# Editing a nanobody against a Paracoccus phage head closure protein

Target, the phage head closure protein from Paracoccus: MIRSGDLSKLVVFLAPFKETDANGKRIQRYEQRFSDWAHVRPLRGGEAVMQSRLASKGPAIVTIIFSAEGFQITSEWRVDIDGRVYDLKEDPREAQGGAVLEMLVERVG

Starting nanobody, numbered sequentially along the chain: EVQLVESGGGLVQAGGSLRLSCVASGITISDLSIAWYRQPPGNERDWVATIFRDATSYADSVKGRFTVSRDNAKNTLYLQMNSLEPEDTATYYCWDSLNEIWGQGTLVTVSS

Computed backbone of the complex, before any changes:
């Protein structure tokens, strides 16, 4: 199912961490942890509305080959695709018999 | 404070070349994902290219003509633009998505 030509988008994975600001408030920030080549399938029309409340958020399914680095990804992570940052909407799931990880993302803001 | 400053824009004839620079301060770009965007007159900003470590990616419209690179010692990102076309006319920005910082932009005008 996944072929080398299908993994045509560079995705940079952003891992969360907590830090304390000057006022003592805990805030979540992100660090760039690794990158991988991915298949990115934008969701269209009614599918986009069902997966997110607004199609303008650019919902998409990101698929990468299963890896130890990819296994660390959770719903608190973000991704950078083509210079745009996206939130994960759920933890990645294994698909294709465990060969890949799939994740639903939406554009931040 | 974190800043990105673009330079190298100008007027060039179609078929020509320019090299843009993006100098960073307040951050170290060696491990950051930094992107080039461009905004044609009257239009929204379009993604052009991204570099993260040794990986680069390009928009289809510039692939083969533009090359992104960086010089970690100078904390500078470059965009080499070859075979320029009038449709490449835009203000070019570098963008740090992690810190949410845009540069001020540098204008490129490609005349036919």
């Amino acid at each position: 199912m996944i072929r080398s030509g299908d993994l045509s988008k560079l995705v940079v994975f952003l891992a969360p961490f907590k830090e304390t600001d000057a006022n003592g408030k805990r805030i979540q920030r992100y660090e760039q942890r690794f990158s991988d080549w991915a298949h990115v399938r934008p969701l269209r029309g009614g599918e986009a509305v069902m997966q997110s409340r607004l199609a303008s958020k650019g919902p998409a399914i990101v698929t990468i080959i299963f890896s130890a680095e990819g296994f660390q990804i959770t719903s608190e992570w973000r991704v950078d695709i083509d210079g745009r940052v996206y939130d994960l909407k759920e933890d990645p799931r294994e698909a294709q018999g465990g060969a890949v990880l799939e994740m639903l993302v939406e554009r931040v803001g | 404070e974190v800043q990105l400053v673009e330079s190298g824009g100008g007027l060039v004839q179609a078929g020509g070349s320019l090299r843009l620079s993006c100098v960073a301060s307040g951050i170290t770009i060696s491990d950051l994902s930094i992107a080039w965007y461009r905004q044609p007159p009257g239009n929204e900003r379009d993604w052009v290219a991204t570099i993260f470590r040794d990986a680069t990616s390009y928009a289809d419209s510039v692939k083969g003509r533009f090359t992104v690179s960086r010089d970690n010692a100078k904390n500078t990102l470059y965009l080499q633009m070859n075979s320029l076309e009038p449709e490449d006319t835009a203000t070019y920005y570098c963008w740090d998505s992690l810190n949410e910082i845009w540069g001020q932009g540098t204008l490129v005008t490609v005349s036919s």

All structures and outcomes here are computed predictions, and none has been checked by experiment.

1. Q: Binder T56, in CDR2, only grazes target L10 and W37. What does T56M do?
A: The mutant scores above the starting nanobody and becomes the working design. M56 grazes the same residues, so the contacts do not explain the gain.

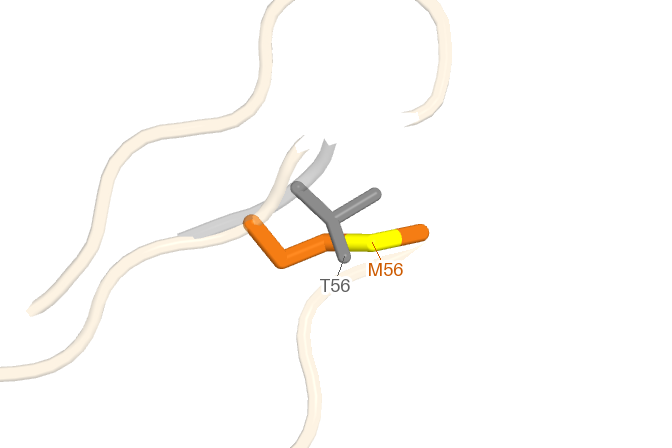
T56M, with the old side chain gray and the new one orange; target residues, blue in these close-ups, are too distant to be drawn here. Throughout, dashed lines are the polar contacts of just the one model drawn; the text counts only contacts that most of the models share.

2. Q: Binder S57, also in CDR2, rests against target L10. How does S57F fare?
A: It scores far below the working design, and S57 stays. The binder can no longer be placed reliably on the target, perhaps because the ring is too bulky for this spot.

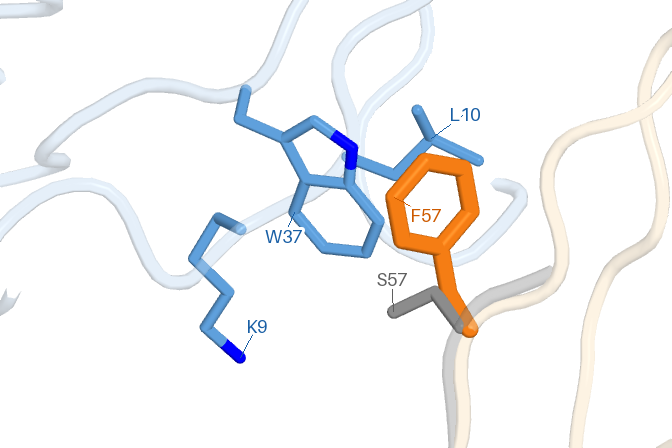
S57F, overlaid on the earlier design's pose, with target K9, L10 and W37.

3. Q: What if the same serine beside target L10 takes a negative charge, as S57D?
A: This mutant scores above the working design and replaces it. D57 forms a salt bridge with target K9, hydrogen-bonds to the backbone of L10, and lies against L10 and W37. Elsewhere, binder D46 gains a salt bridge to target R53. These additions probably outweigh the cost of placing D57 near the like charge of target D82.

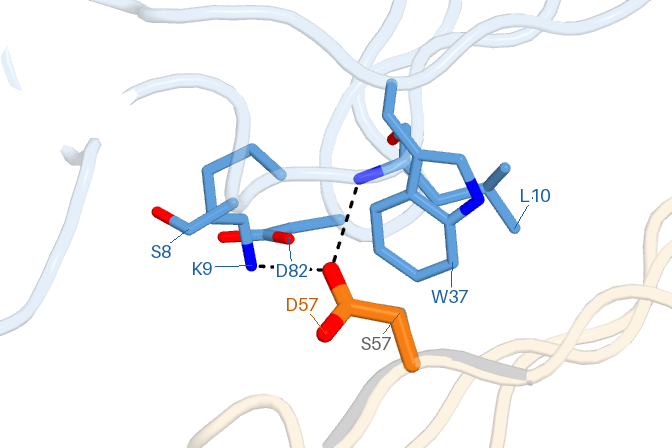
S57D with target S8, K9, L10, W37 and D82.

4. Q: Binder S97, in CDR3, hydrogen-bonds to target D80 and sits against G83. What follows from S97I?
A: The score falls far below that of the working design, so the edit is dropped. I97 touches target D80 and G83, but its side chain cannot hydrogen-bond. Binder W95 loses its packing against target G83, although binder Y37 gains contacts with that glycine and binder L98 with target E31. Covering a carboxylate with hydrocarbon in place of a hydroxyl is the likely cost.

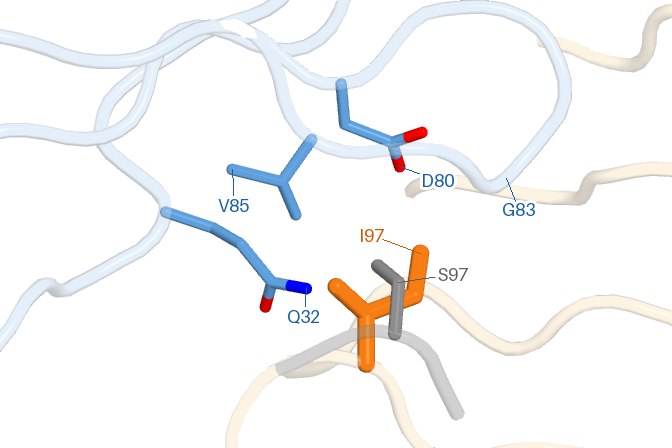
S97I with target Q32, D80, G83 and V85.

5. Q: Binder R53, in CDR2, makes only faint contact with target Q32, R33 and F34. How does R53L compare?
A: It lands far below the working design and is set aside. No dependable pose emerges, and the arginine's light contacts do not account for so large a loss.

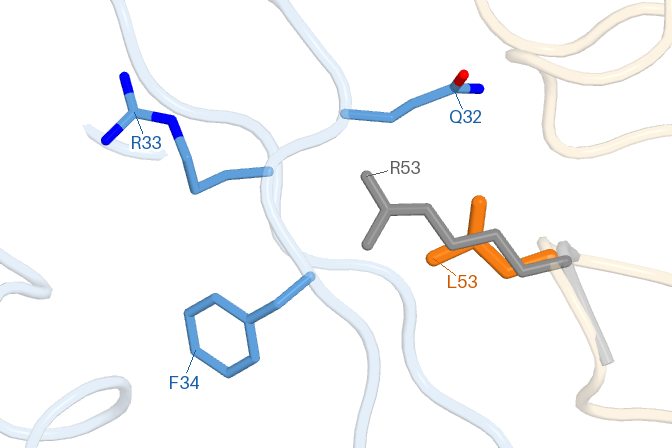
R53L, overlaid on the earlier design's pose, with target Q32, R33 and F34.

6. Q: S97M puts a long, flexible side chain where binder serine bonds to target D80 and touches G83. What happens?
A: The mutant scores far below the working design, which keeps S97. Its placement on the target is uncertain. Like isoleucine, methionine is larger than serine and lacks the hydroxyl, suggesting that small size, the bond to D80, or both matter.

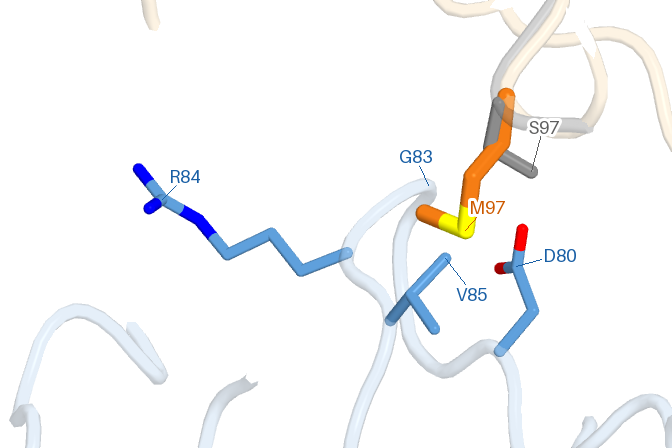
S97M, overlaid on the earlier design's pose, with target D80, G83, R84 and V85.

7. Q: What does R53Y do, with an aromatic ring replacing the binder arginine that brushes target Q32, R33 and F34?
A: It scores far below the working design and is not kept. The complex is too uncertain to read contacts from. Tyrosine and leucine both remove a positive charge, a possible common cause.

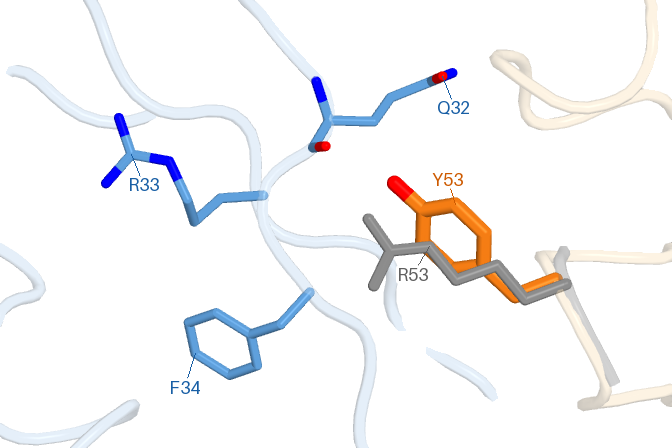
R53Y, overlaid on the earlier design's pose, with target Q32, R33 and F34.

8. Q: In the working design, binder L32 of CDR1 just reaches target Q32. What is the effect of L32Y?
A: The two designs score about level, and L32 stays. Y32 touches target Q32 just as lightly, so the larger ring seems to be tolerated without finding a new partner.

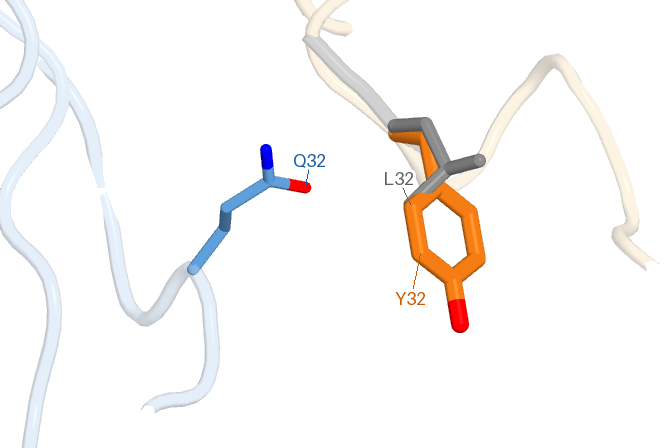
L32Y with target Q32.

9. Q: Binder F52, in CDR2, nestles among target V12, Q32, F34 and S35. Where does F52L score?
A: Far below the working design, so F52 remains. The mutant has no trustworthy pose. Leucine is still hydrophobic, but it probably cannot cover this patch as the broad, flat ring does.

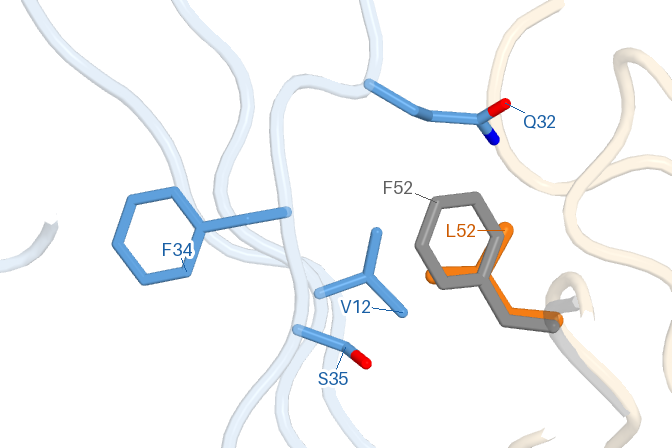
F52L, overlaid on the earlier design's pose, with target V12, Q32, F34 and S35.

10. Q: R53E reverses the charge of the binder residue that skims target Q32, R33 and F34. How does it fare?
A: This edit scores far below the working design and is discarded. E53 has no consistent contact with the target, and the salt bridge between binder D46 and the target's own R53 disappears. Repulsion from target R33 could contribute, but the neutral leucine and tyrosine also fare badly. Arginine's charge or reach may therefore matter in a way the contacts do not show.

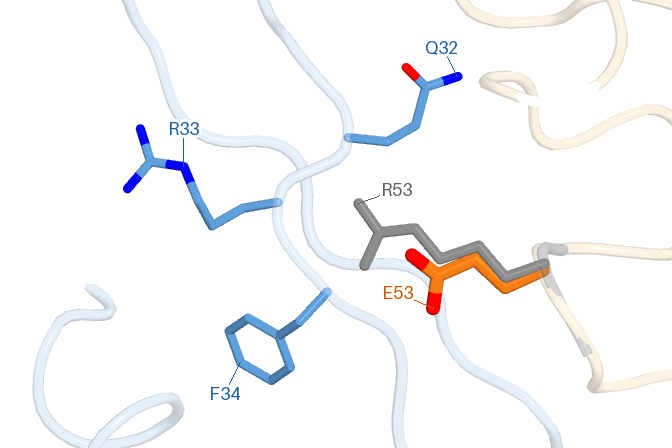
R53E with target Q32, R33 and F34.

11. Q: What comes of F52I, which swaps the binder ring lying on target V12, Q32, F34 and S35 for a beta-branched side chain?
A: The result is a score far below the working design, and F52 is retained. No reliable pose is predicted. Together with F52L, this suggests that the patch needs the ring's size or shape as well as its hydrophobicity.

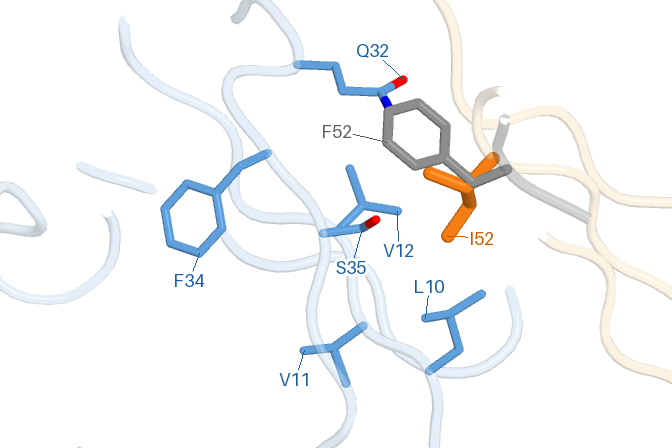
F52I with target L10, V11, V12, Q32, F34 and S35.

12. Q: Binder D57 pairs with target K9, bonds to the L10 backbone and touches L10 and W37, while sitting near the like charge of D82. What does D57G do?
A: It takes the score far below the working design, so D57 stays. The binder's position becomes uncertain. Any relief from target D82 probably fails to repay the lost side-chain contacts, and glycine may also loosen the backbone.

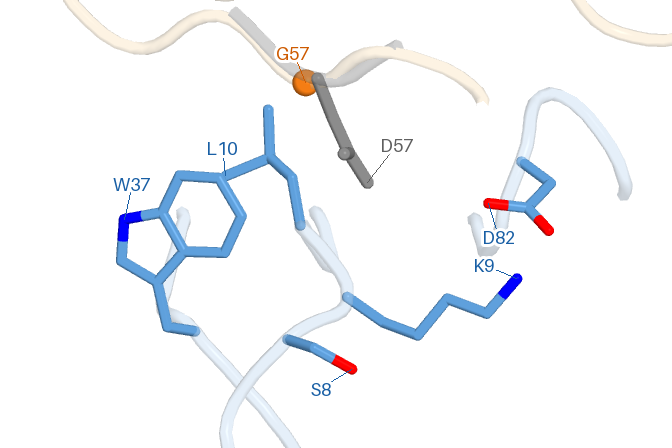
D57G with target S8, K9, L10, W37 and D82.

13. Q: Binder A35, in CDR1, scarcely reaches target G83. How does A35L compare?
A: The mutant comes in far below the working design and is dropped. With no dependable pose, the cause is unclear, though a branched, nonpolar side chain may fit poorly beside the target's backbone and acidic groups.

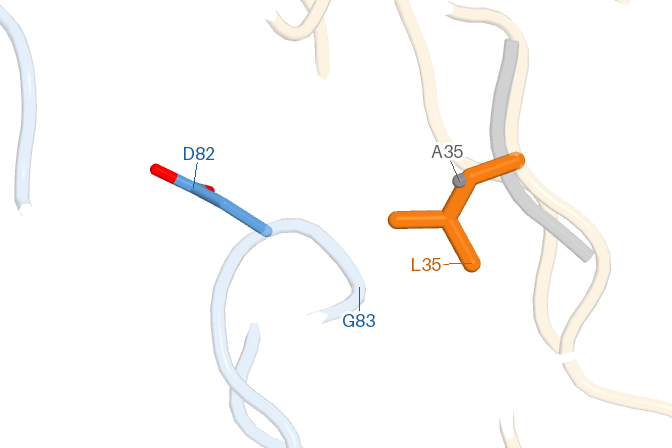
A35L, overlaid on the earlier design's pose, with target D82 and G83.

14. Q: What about A35H, at the same binder alanine with its slight touch on target G83?
A: It scores above the working design and is carried forward. H35 hydrogen-bonds to target D80 and the G83 backbone, and fits against D82 and G83. Binder S33 trades its backbone hydrogen bond to target Q32 for side-chain bonds to Q32 and D80. Given the leucine result, the gain probably comes from histidine's flat shape and polar nitrogens more than from added bulk.

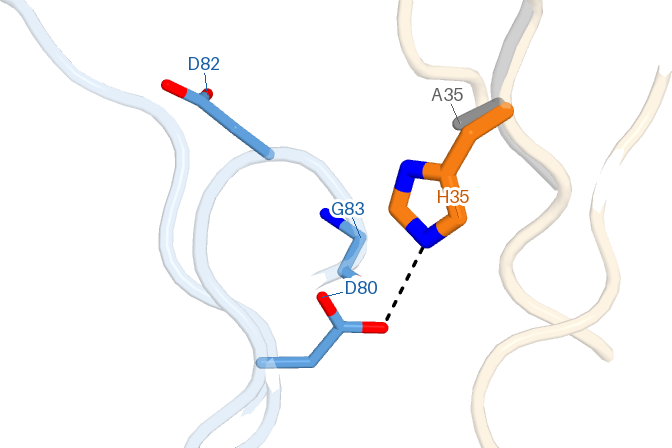
A35H with target D80, D82 and G83.

15. Q: Binder T28, in CDR1, has no lasting contact with the target. What does T28I change?
A: The score is about even with the working design, which keeps T28. I28 makes no steady contact either, the likely reason the edit matters so little.

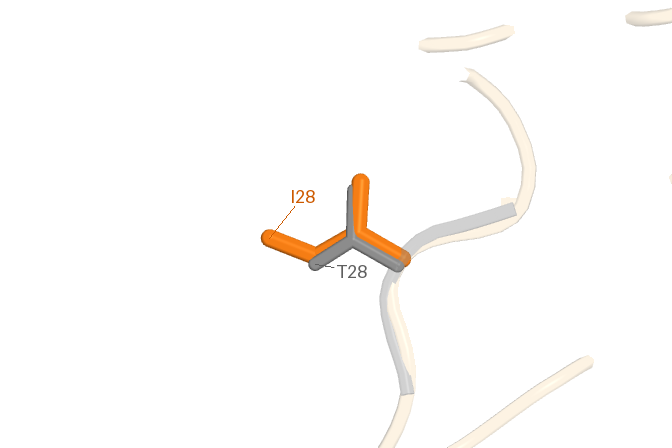
T28I, with no target residue near enough to be drawn.

16. Q: Binder D31, in CDR1, lightly brushes target Q32. What happens with D31N?
A: The mutant scores much the same as the working design, and D31 stays. N31 keeps the same faint contact, suggesting that the charge here contributes little.

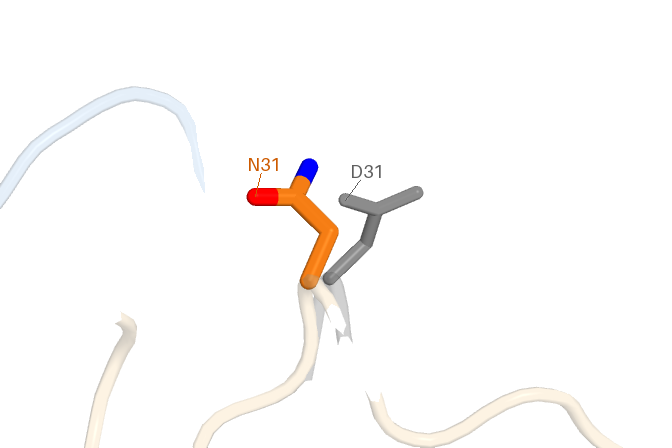
D31N, with no target residue near enough to be drawn.

The best design overall carries A35H/T56M/S57D. It scores far above the starting nanobody, and its interface is predicted with confidence.

Final nanobody: EVQLVESGGGLVQAGGSLRLSCVASGITISDLSIHWYRQPPGNERDWVATIFRDAMDYADSVKGRFTVSRDNAKNTLYLQMNSLEPEDTATYYCWDSLNEIWGQGTLVTVSS

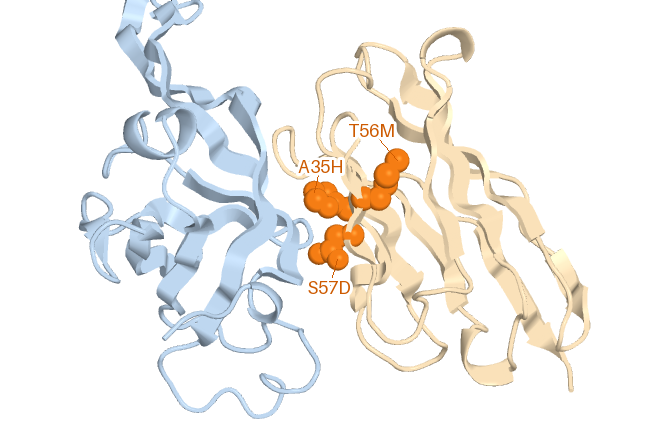
The whole final complex, with the target pale blue, the binder pale orange and the side chains changed by A35H/T56M/S57D as orange spheres.

The predictions favor a binder that offers hydrogen bonds around target D80, D82 and G83. Binder S33, H35 and S97 bond to D80, while binder Y37 and W95 bond to the target backbone at D82 and G83, and binder W47 leans on D82. Histidine suits binder position 35 and serine suits 97. Bulky nonpolar side chains are disfavored at both.

Along the target's strands, the predictions favor phenylalanine at binder position 52, covering target V12, Q32, F34 and S35, and aspartate at 57, meeting target K9 and the L10 backbone. They also favor arginine at 53, which in the final design bonds to the backbone of target R33, and methionine at 56, for no evident reason. Binder A55 and L98 add packing against target L10 and Y30, respectively, while the edits tried at binder 28, 31 and 32 make little difference. For predicted binding, avoid smaller aliphatic residues at 52, phenylalanine or glycine at 57, and giving up the arginine at 53.